# Side-chain edits in a minibinder against Kinase suppressor of Ras 1

The target was Kinase suppressor of Ras 1.

Target sequence: GHMDGGAGAAVSRALQQCGQLQKLIDISIGSLRGLRTKCSVSNDLTQQEIRTLEAKLVKYICKQQQSKLSVTPSDRTAELNSYPRFSDWLYIFNVRPEVVQEIPQELTLDALLEMDEAKAKEMLRRWGASTEECSRLQQALTCLRKVTG

Starting binder sequence: NKSIADMSPEEIEALIILMLEQFLLNKLLEFKELEIENGGPLSDEQFEKFQKKFEKDFEKFKKRVEALRQ

Predicted complex (target, then binder):
């Protein structure tokens, strides 16, 4: 049947906000990629800029998740459920491409959030993530759970 | 990490260019964040507040650049 105005409007507003945030995410990732690959001189100032962008990206992804969760689960469309993008989240934490390649394509950020911490850590290690990568990813998951809890 | 004291003048100028690019990008992101939070364009008062913050931050940035060149 026809969607009532309340549910349709809520989905539309959430999609608009996620889209606006996605533009900031895309810009930030482009800059982050440049800093990580172009800087032939690793130094404290460049690392500070990288950490600043990483923090901004986490904030934008958390806001996308919050916007999605503000919509009743049964009203969420496939497009809305595609936010946040799992690949964006993985890129923030500098997960190596060879680790990313081992992740099942159907796995979503939501599915990873539903796992307990021990299972999530075990899966990350199975995909070849280093101890440092695992630590960063677990901390990020904990922060995201707190914002969404 | 390479110490800034060990950098050549050419390396320092390249670092300054990167710092300027990041400063401007961060300000663009802050502005867009404010527009998203506001649900639309900023009022004149909000824009004036952003401008004053931008000016203060840019003066700090210029001092950082001067320190690197010494």
């Amino acid at each position: 049947g026809h969607m009532d105005g309340g549910a349709g409007a809520a989905v539309s507003r959430a999609l608009q906000q996620c889209g606006q945030l996605q533009k900031l995410i895309d810009i930030s990732i482009g800059s982050l990629r440049g800093l990580r690959t172009k800087c032939s001189v690793s130094n404290d100032l460049t690392q500070q800029e990288i950490r600043t962008l990483e923090a901004k990206l986490v904030k934008y992804i958390c806001k996308q998740q919050q916007s999605k969760l503000s919509v009743t689960p049964s009203d969420r469309t496939a497009e809305l459920n595609s936010y946040p993008r799992f690949s964006d989240w993985l890129y923030i934490f500098n997960v190596r491409p060879e680790v990313v390649q081992e992740i099942p394509q159907e796995l979503t950020l939501d599915a990873l959030l539903e796992m307990d911490e021990a299972k999530a850590k075990e899966m990350l290690r199975r995909w070849g993530a280093s101890t440092e990568e695992c630590s960063r990813l677990q901390q990020a998951l904990t922060c995201l759970r707190k914002v969404t809890g | 990490n390479k110490s800034i004291a060990d950098m050549s003048p050419e390396e320092i100028e390249a670092l300054i260019i990167l710092m300027l690019e990041q400063f401007l990008l961060n300000k663009l992101l802050e502005f867009k964040e404010l527009e998203i939070e506001n649900g639309g364009p900023l009022s004149d008062e909000q824009f004036e507040k952003f401008q004053k913050k931008f000016e203060k931050d840019f003066e700090k940035f210029k001092k950082r650049v001067e320190a690197l060149r010494q």

Every structure and effect on binding described here was computed rather than measured.

## The amino-terminal loop and first helix

The first step, N1L on the binder, sent predicted binding sharply down. In the binder's opening loop, Asn1 had hydrogen-bonded to target Ser42 and Asp44, which a leucine side chain cannot do. Leu1 made no lasting contact, the pose shifted, and binder Lys2 lost its backbone hydrogen bond to Ser42.

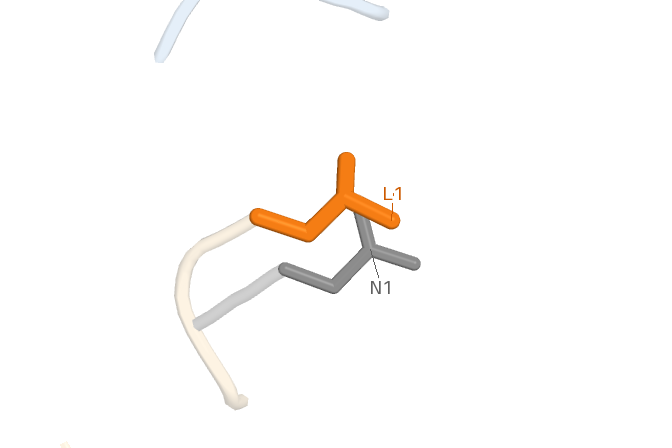
N1L, with the old binder overlaid on the new pose, the old side chain gray and the new orange; no target residue (blue in other close-ups) is near enough to appear. In every panel, a dashed line is a polar contact in that particular model; only those that persist from model to model count as bonds in the text.

I36T greatly underperformed the parent sequence in prediction. Ile36, late in the binder's first helix, had rested against target Gln20 and Leu24. The variant could not be placed reliably, perhaps because the smaller, more polar threonine covered this patch poorly.

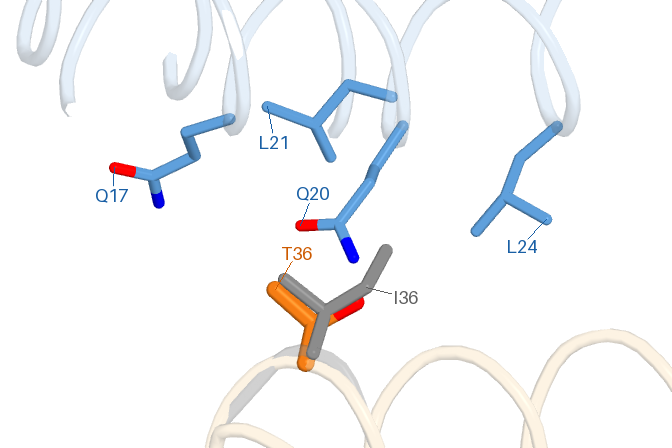
I36T overlaid on the parent pose, with target Gln17, Gln20, Leu21 and Leu24.

With L25K, the binder was predicted to hold the target less firmly. Its mid-helix Leu25 had grazed target Ile27, Ser31 and Leu53, whereas lysine lay against Ser31 alone, and binder Leu29 traded target Lys56 for Ile27. A charge probably suited this largely nonpolar spot badly.

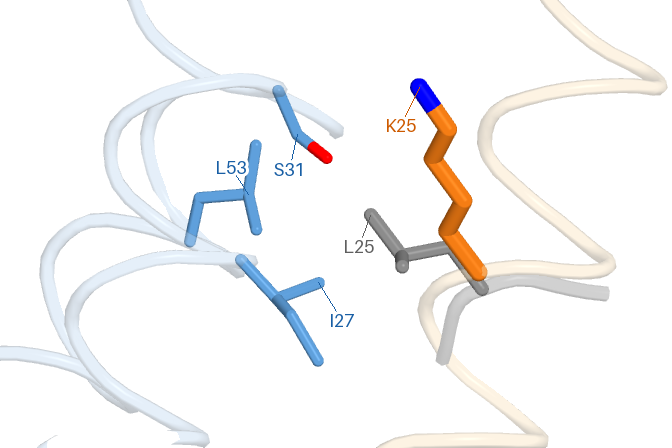
L25K beside target Ile27, Ser31 and Leu53.

With Q22L in place, modelled engagement was far worse than the parent's. Binder Gln22, in the first helix, had lain against target Leu35 and Glu49 while hydrogen-bonding to Ser31. Leucine kept the packing and added Ile50, but that apparently could not compensate for the missing bond. Binder Asn1 also lost its bond to target Ser42.

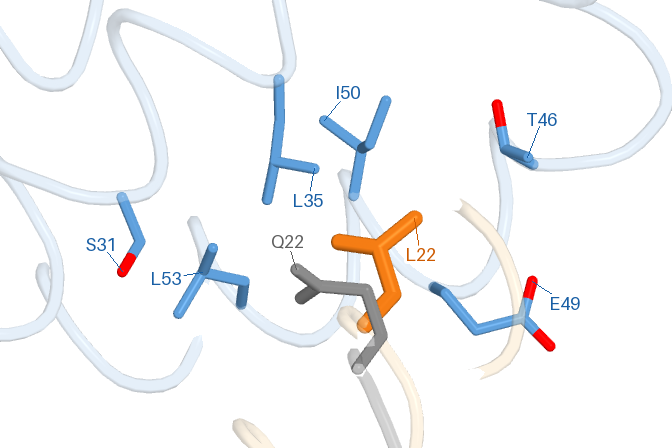
Q22L among target Ser31, Leu35, Glu49 and Ile50.

E11D lowered predicted binding. Glu11, early in the binder's first helix, had no persistent partner, and aspartate only brushed target Val41. These contacts did not explain the decline.

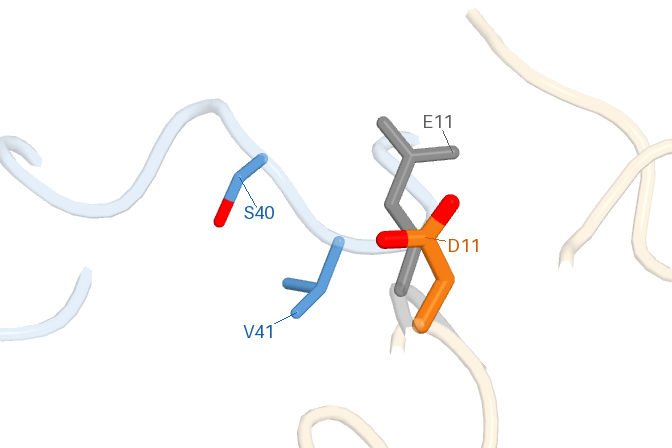
E11D near target Ser40 and Val41.

The pair M19L/Q22D fell far short of the parent in prediction, leaving the starting binder in place. Binder Met19 had covered target Leu45 and Gln22 had bonded to target Ser31, but the variant had no dependable pose. Aspartate may have been repelled by target Glu49, although the two edits could not be separated.

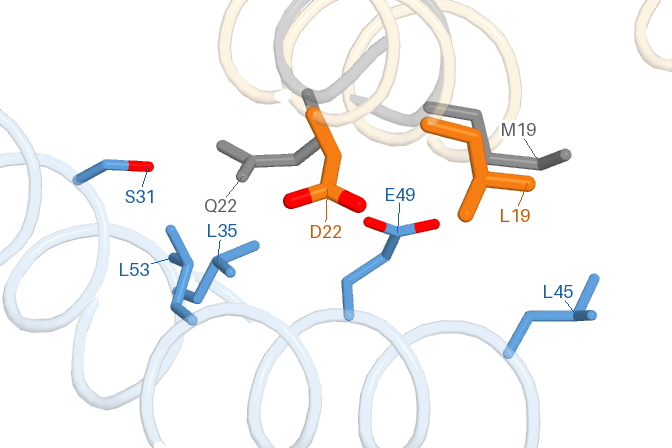
M19L/Q22D overlaid on the parent pose, with target Ser31, Leu35, Leu45 and Glu49.

## Along the target's helical face

With E37D, the binder was expected to hold the target more firmly, and the edit was carried forward. Glu37, toward the end of the binder's first helix, had lacked a regular partner, whereas aspartate formed a salt bridge with target Lys63. The shorter side chain presumably placed the same charge more suitably.

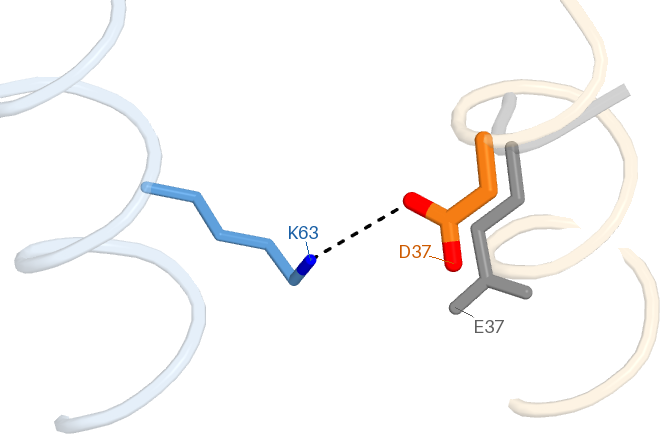
E37D beside target Lys63.

With L18I in place, the target was engaged worse than by the new parent, according to the model. Binder Leu18, in the first helix, had sat against target Leu35, which isoleucine scarcely reached. Branching nearer the backbone may have loosened the fit in this setting.

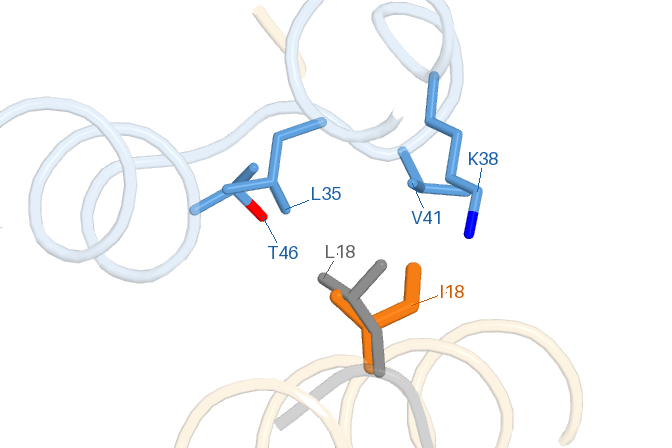
L18I near target Leu35, Lys38 and Val41.

N26Q left predicted binding about level and was not retained. The binder's mid-helix Asn26 had hydrogen-bonded to target Glu49 and leaned on Lys56. The longer glutamine only skimmed Thr52, Leu53 and Lys56, and binder Met19 drew away from target Leu45. The contacts did not show why these losses cost so little.

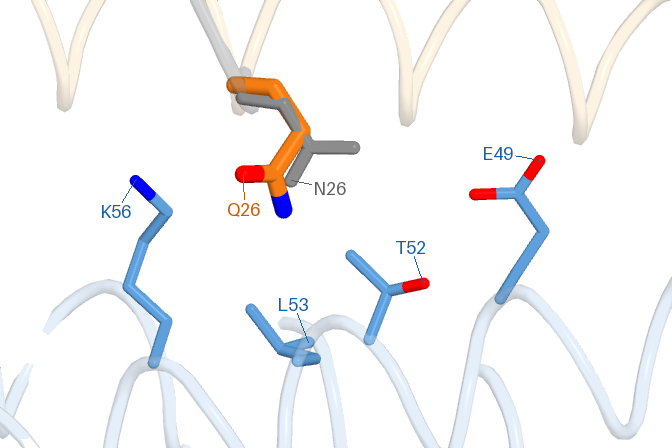
N26Q with target Glu49, Thr52, Leu53 and Lys56.

N26D underperformed the parent by a wide predicted margin. Aspartate gained a salt bridge with target Lys56 but gave up the bond to Glu49, and binder Leu29 lost touch with Lys56. An acid near Glu49 may have been unwelcome in this parent.

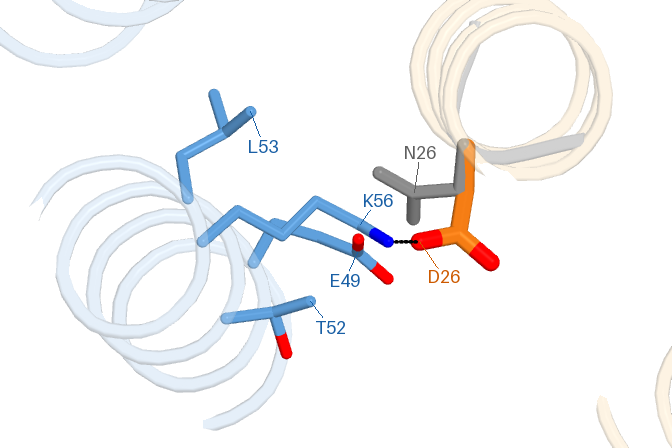
N26D with target Glu49, Thr52, Leu53 and Lys56.

With L28Y, the modelled hold on the target became firmer, and the edit joined the parent sequence. Leu28, in the binder's first helix, had made no sustained contact, while tyrosine just reached target Ile27. The larger ring may have extended the nonpolar interface, though so light a touch was only a partial explanation.

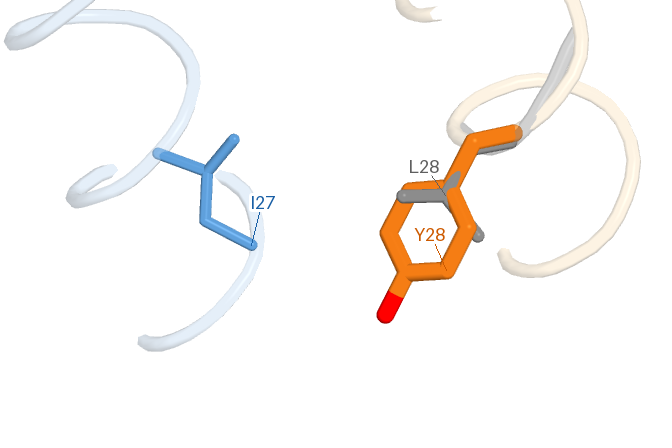
L28Y beside target Ile27.

## The loop junction and the middle of the helix

With K2Q/M19L in place, predicted engagement was better than the parent's, and both edits were kept. In this parent, binder Lys2 had only brushed target Ser42 and Asn43, and Met19 had only brushed Leu45. Gln2 now made a backbone-to-backbone hydrogen bond with Ser42, and Leu19 settled against Leu45 and Glu49. Arg64, in the binder's second helix, also gained a salt bridge with Glu49. Both loop and helix appeared better seated, but neither edit could be credited alone.

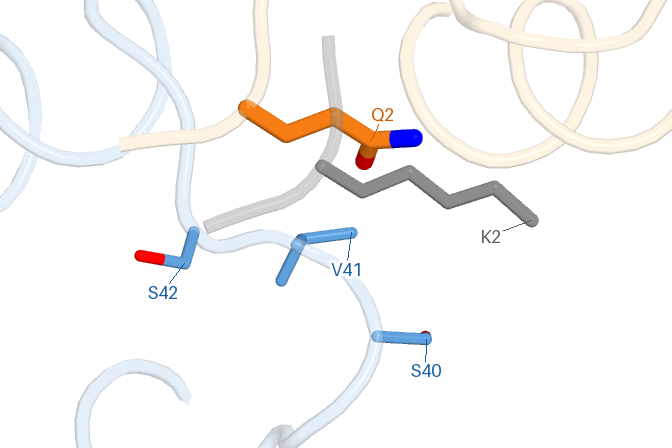
K2Q near target Ser40, Val41 and Ser42.

L29S drove predicted binding steeply down. The binder's mid-helix Leu29 had spanned target Leu24 and Lys56, whose long side chain offers a nonpolar stem. No trustworthy pose emerged with serine, which was probably too small and polar to fill that space.

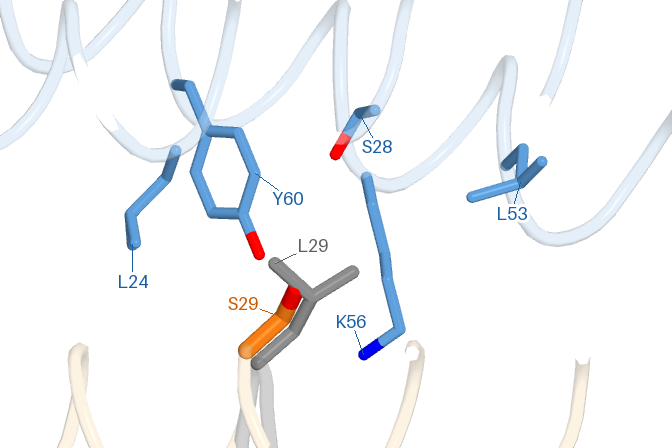
L29S overlaid on the parent pose, with target Leu24, Ser28, Leu53, Lys56 and Tyr60.

N26D, tried on the updated parent, roughly matched it in prediction and was not adopted. Aspartate again exchanged the bond to target Glu49 for a salt bridge with Lys56. This time binder Glu33 lost its own bridge to Lys56, while Asn1 gained a bond to the backbone of target Asn43. The effect of this edit thus seemed to depend on the surrounding sequence.

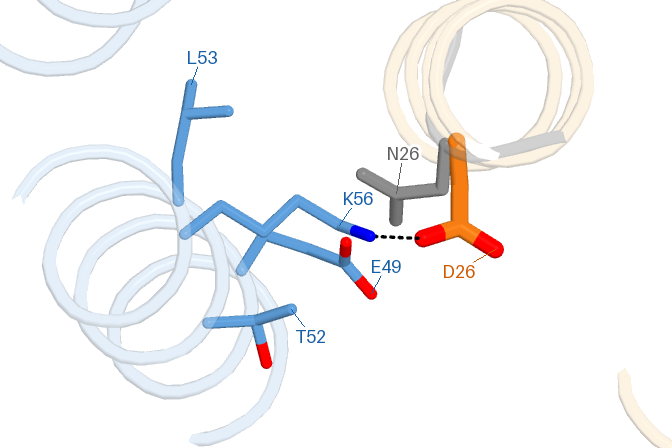
N26D in the updated parent, with target Glu49, Thr52, Leu53 and Lys56.

With K32E, the binder was predicted to hold the target about as firmly, and the parent stood. Both side chains lay against target Leu24 from the binder's first helix, suggesting that their hydrocarbon stems mattered more than their opposite charges.

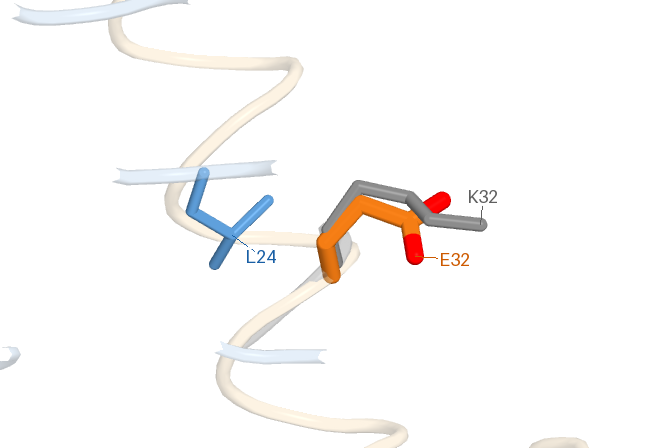
K32E beside target Leu24.

## Contacts around target Leu24, Leu35 and the Ser42 loop

With N1H/L18I in place, modelled engagement was about as good as the parent's, and neither edit was kept. Binder Asn1 now merely rested against target Ser42, as did histidine, which perhaps made the exchange easy. Binder Leu18 had contacted target Leu35 and Lys38, whereas isoleucine only grazed Leu35 and Cys39.

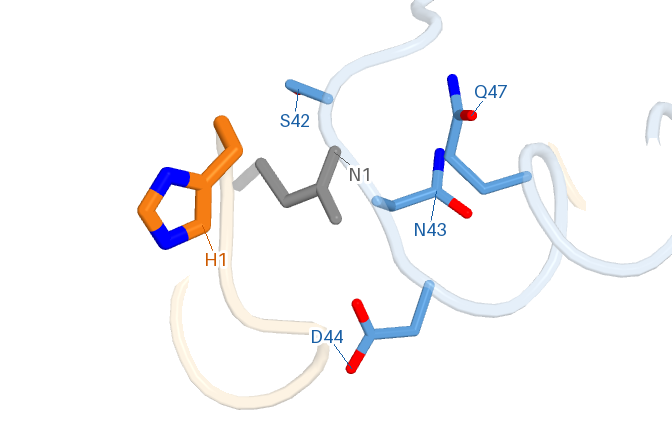
N1H near target Ser42, Asn43 and Asp44.

K32E/L68I left predicted binding essentially flat, and the parent was unchanged. Binder Glu32 again preserved the contact with target Leu24. In the binder's second helix, Ile68 met target Leu45 as Leu68 had, consistent with either nonpolar shape serving there.

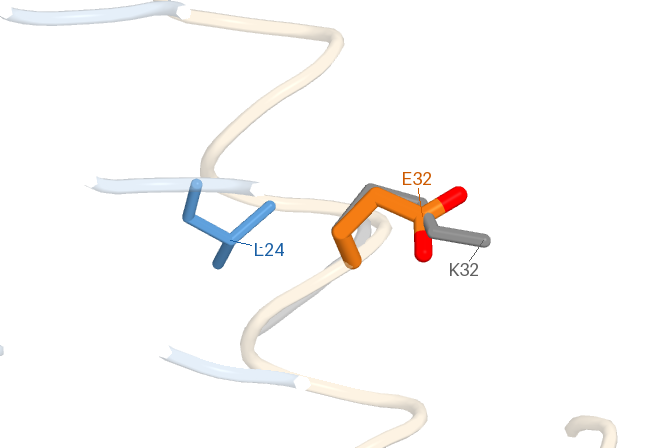
K32E, from the pair K32E/L68I, beside target Leu24.

M7N/Q22V was predicted to underperform the parent severely. In the binder's loop, Met7 had been without a stable partner, and asparagine lightly touched target Ser40 and Val41. Binder Val22 retained target Leu35 and Glu49 but could not bond to Ser31. Contacts elsewhere were rearranged, with binder Ile4 leaving target Leu45 and Glu30 bridging to target Lys56. The lost Ser31 bond echoed Q22L, though M7N may have contributed.

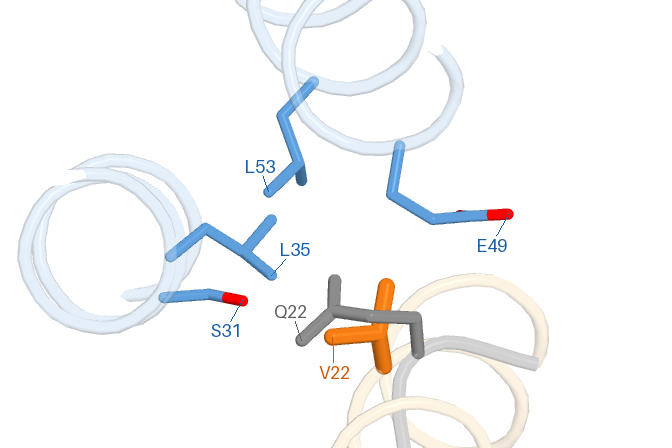
Q22V with target Ser31, Leu35, Glu49 and Leu53.

With L18I alone, the expected hold was about as firm as the parent's, and the edit was not retained. Isoleucine left target Leu35 and Lys38 for Val41, and binder Asn1 gained a bond to the backbone of target Asn43. These new contacts may have offset a loss that had been costly in the earlier parent.

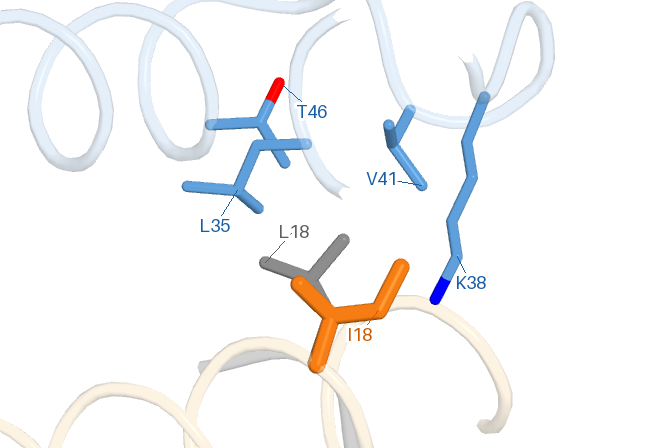
L18I in the updated parent, with target Leu35, Lys38 and Val41.

## The resulting complex

The best design carried K2Q/M19L/L28Y/E37D. Its interface was modelled with confidence, and its predicted binding was far better than that of the starting binder.

Final binder sequence: NQSIADMSPEEIEALIILLLEQFLLNKYLEFKELEIDNGGPLSDEQFEKFQKKFEKDFEKFKKRVEALRQ

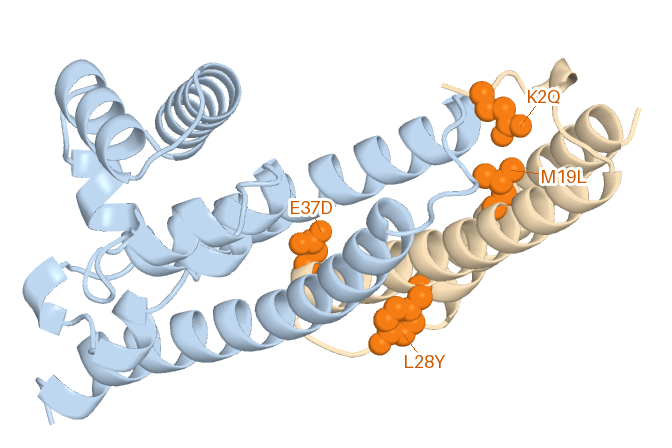
The whole final complex, with the target pale blue, the binder pale orange and side chains that differ from the start as orange spheres.

## What the target wants from a binder

The predictions favored a helix with substantial nonpolar side chains, Leu29 and Ile36, against the surface around target Leu24. They also favored binder Gln22, which combined packing against target Leu35 with a hydrogen bond to Ser31; every variant that replaced it fared far worse. Acidic binder residues complemented the target's lysines, with Glu33 meeting Lys56 and Lys59 as well as Tyr60, and Asp37 meeting Lys63. Binder Tyr28 was preferred to leucine beside target Ile27.

At the other end, the favored design covered target Leu45 with Ile4, Leu19 and Leu68, paired Asn26 and Arg64 with target Glu49, and bonded the backbone of Gln2 to target Ser42. Binder position 32 accepted either charge and position 68 accepted isoleucine alongside K32E. Leu18 and Asn26 were the safer choices at their positions, since isoleucine and aspartate, respectively, were tolerated only in the later parent.

The predictions argued against small polar residues at binder positions 29 and 36, lysine at 25, aspartate at 11, leucine at 1, and giving up the hydrogen bond at 22 for more nonpolar contact.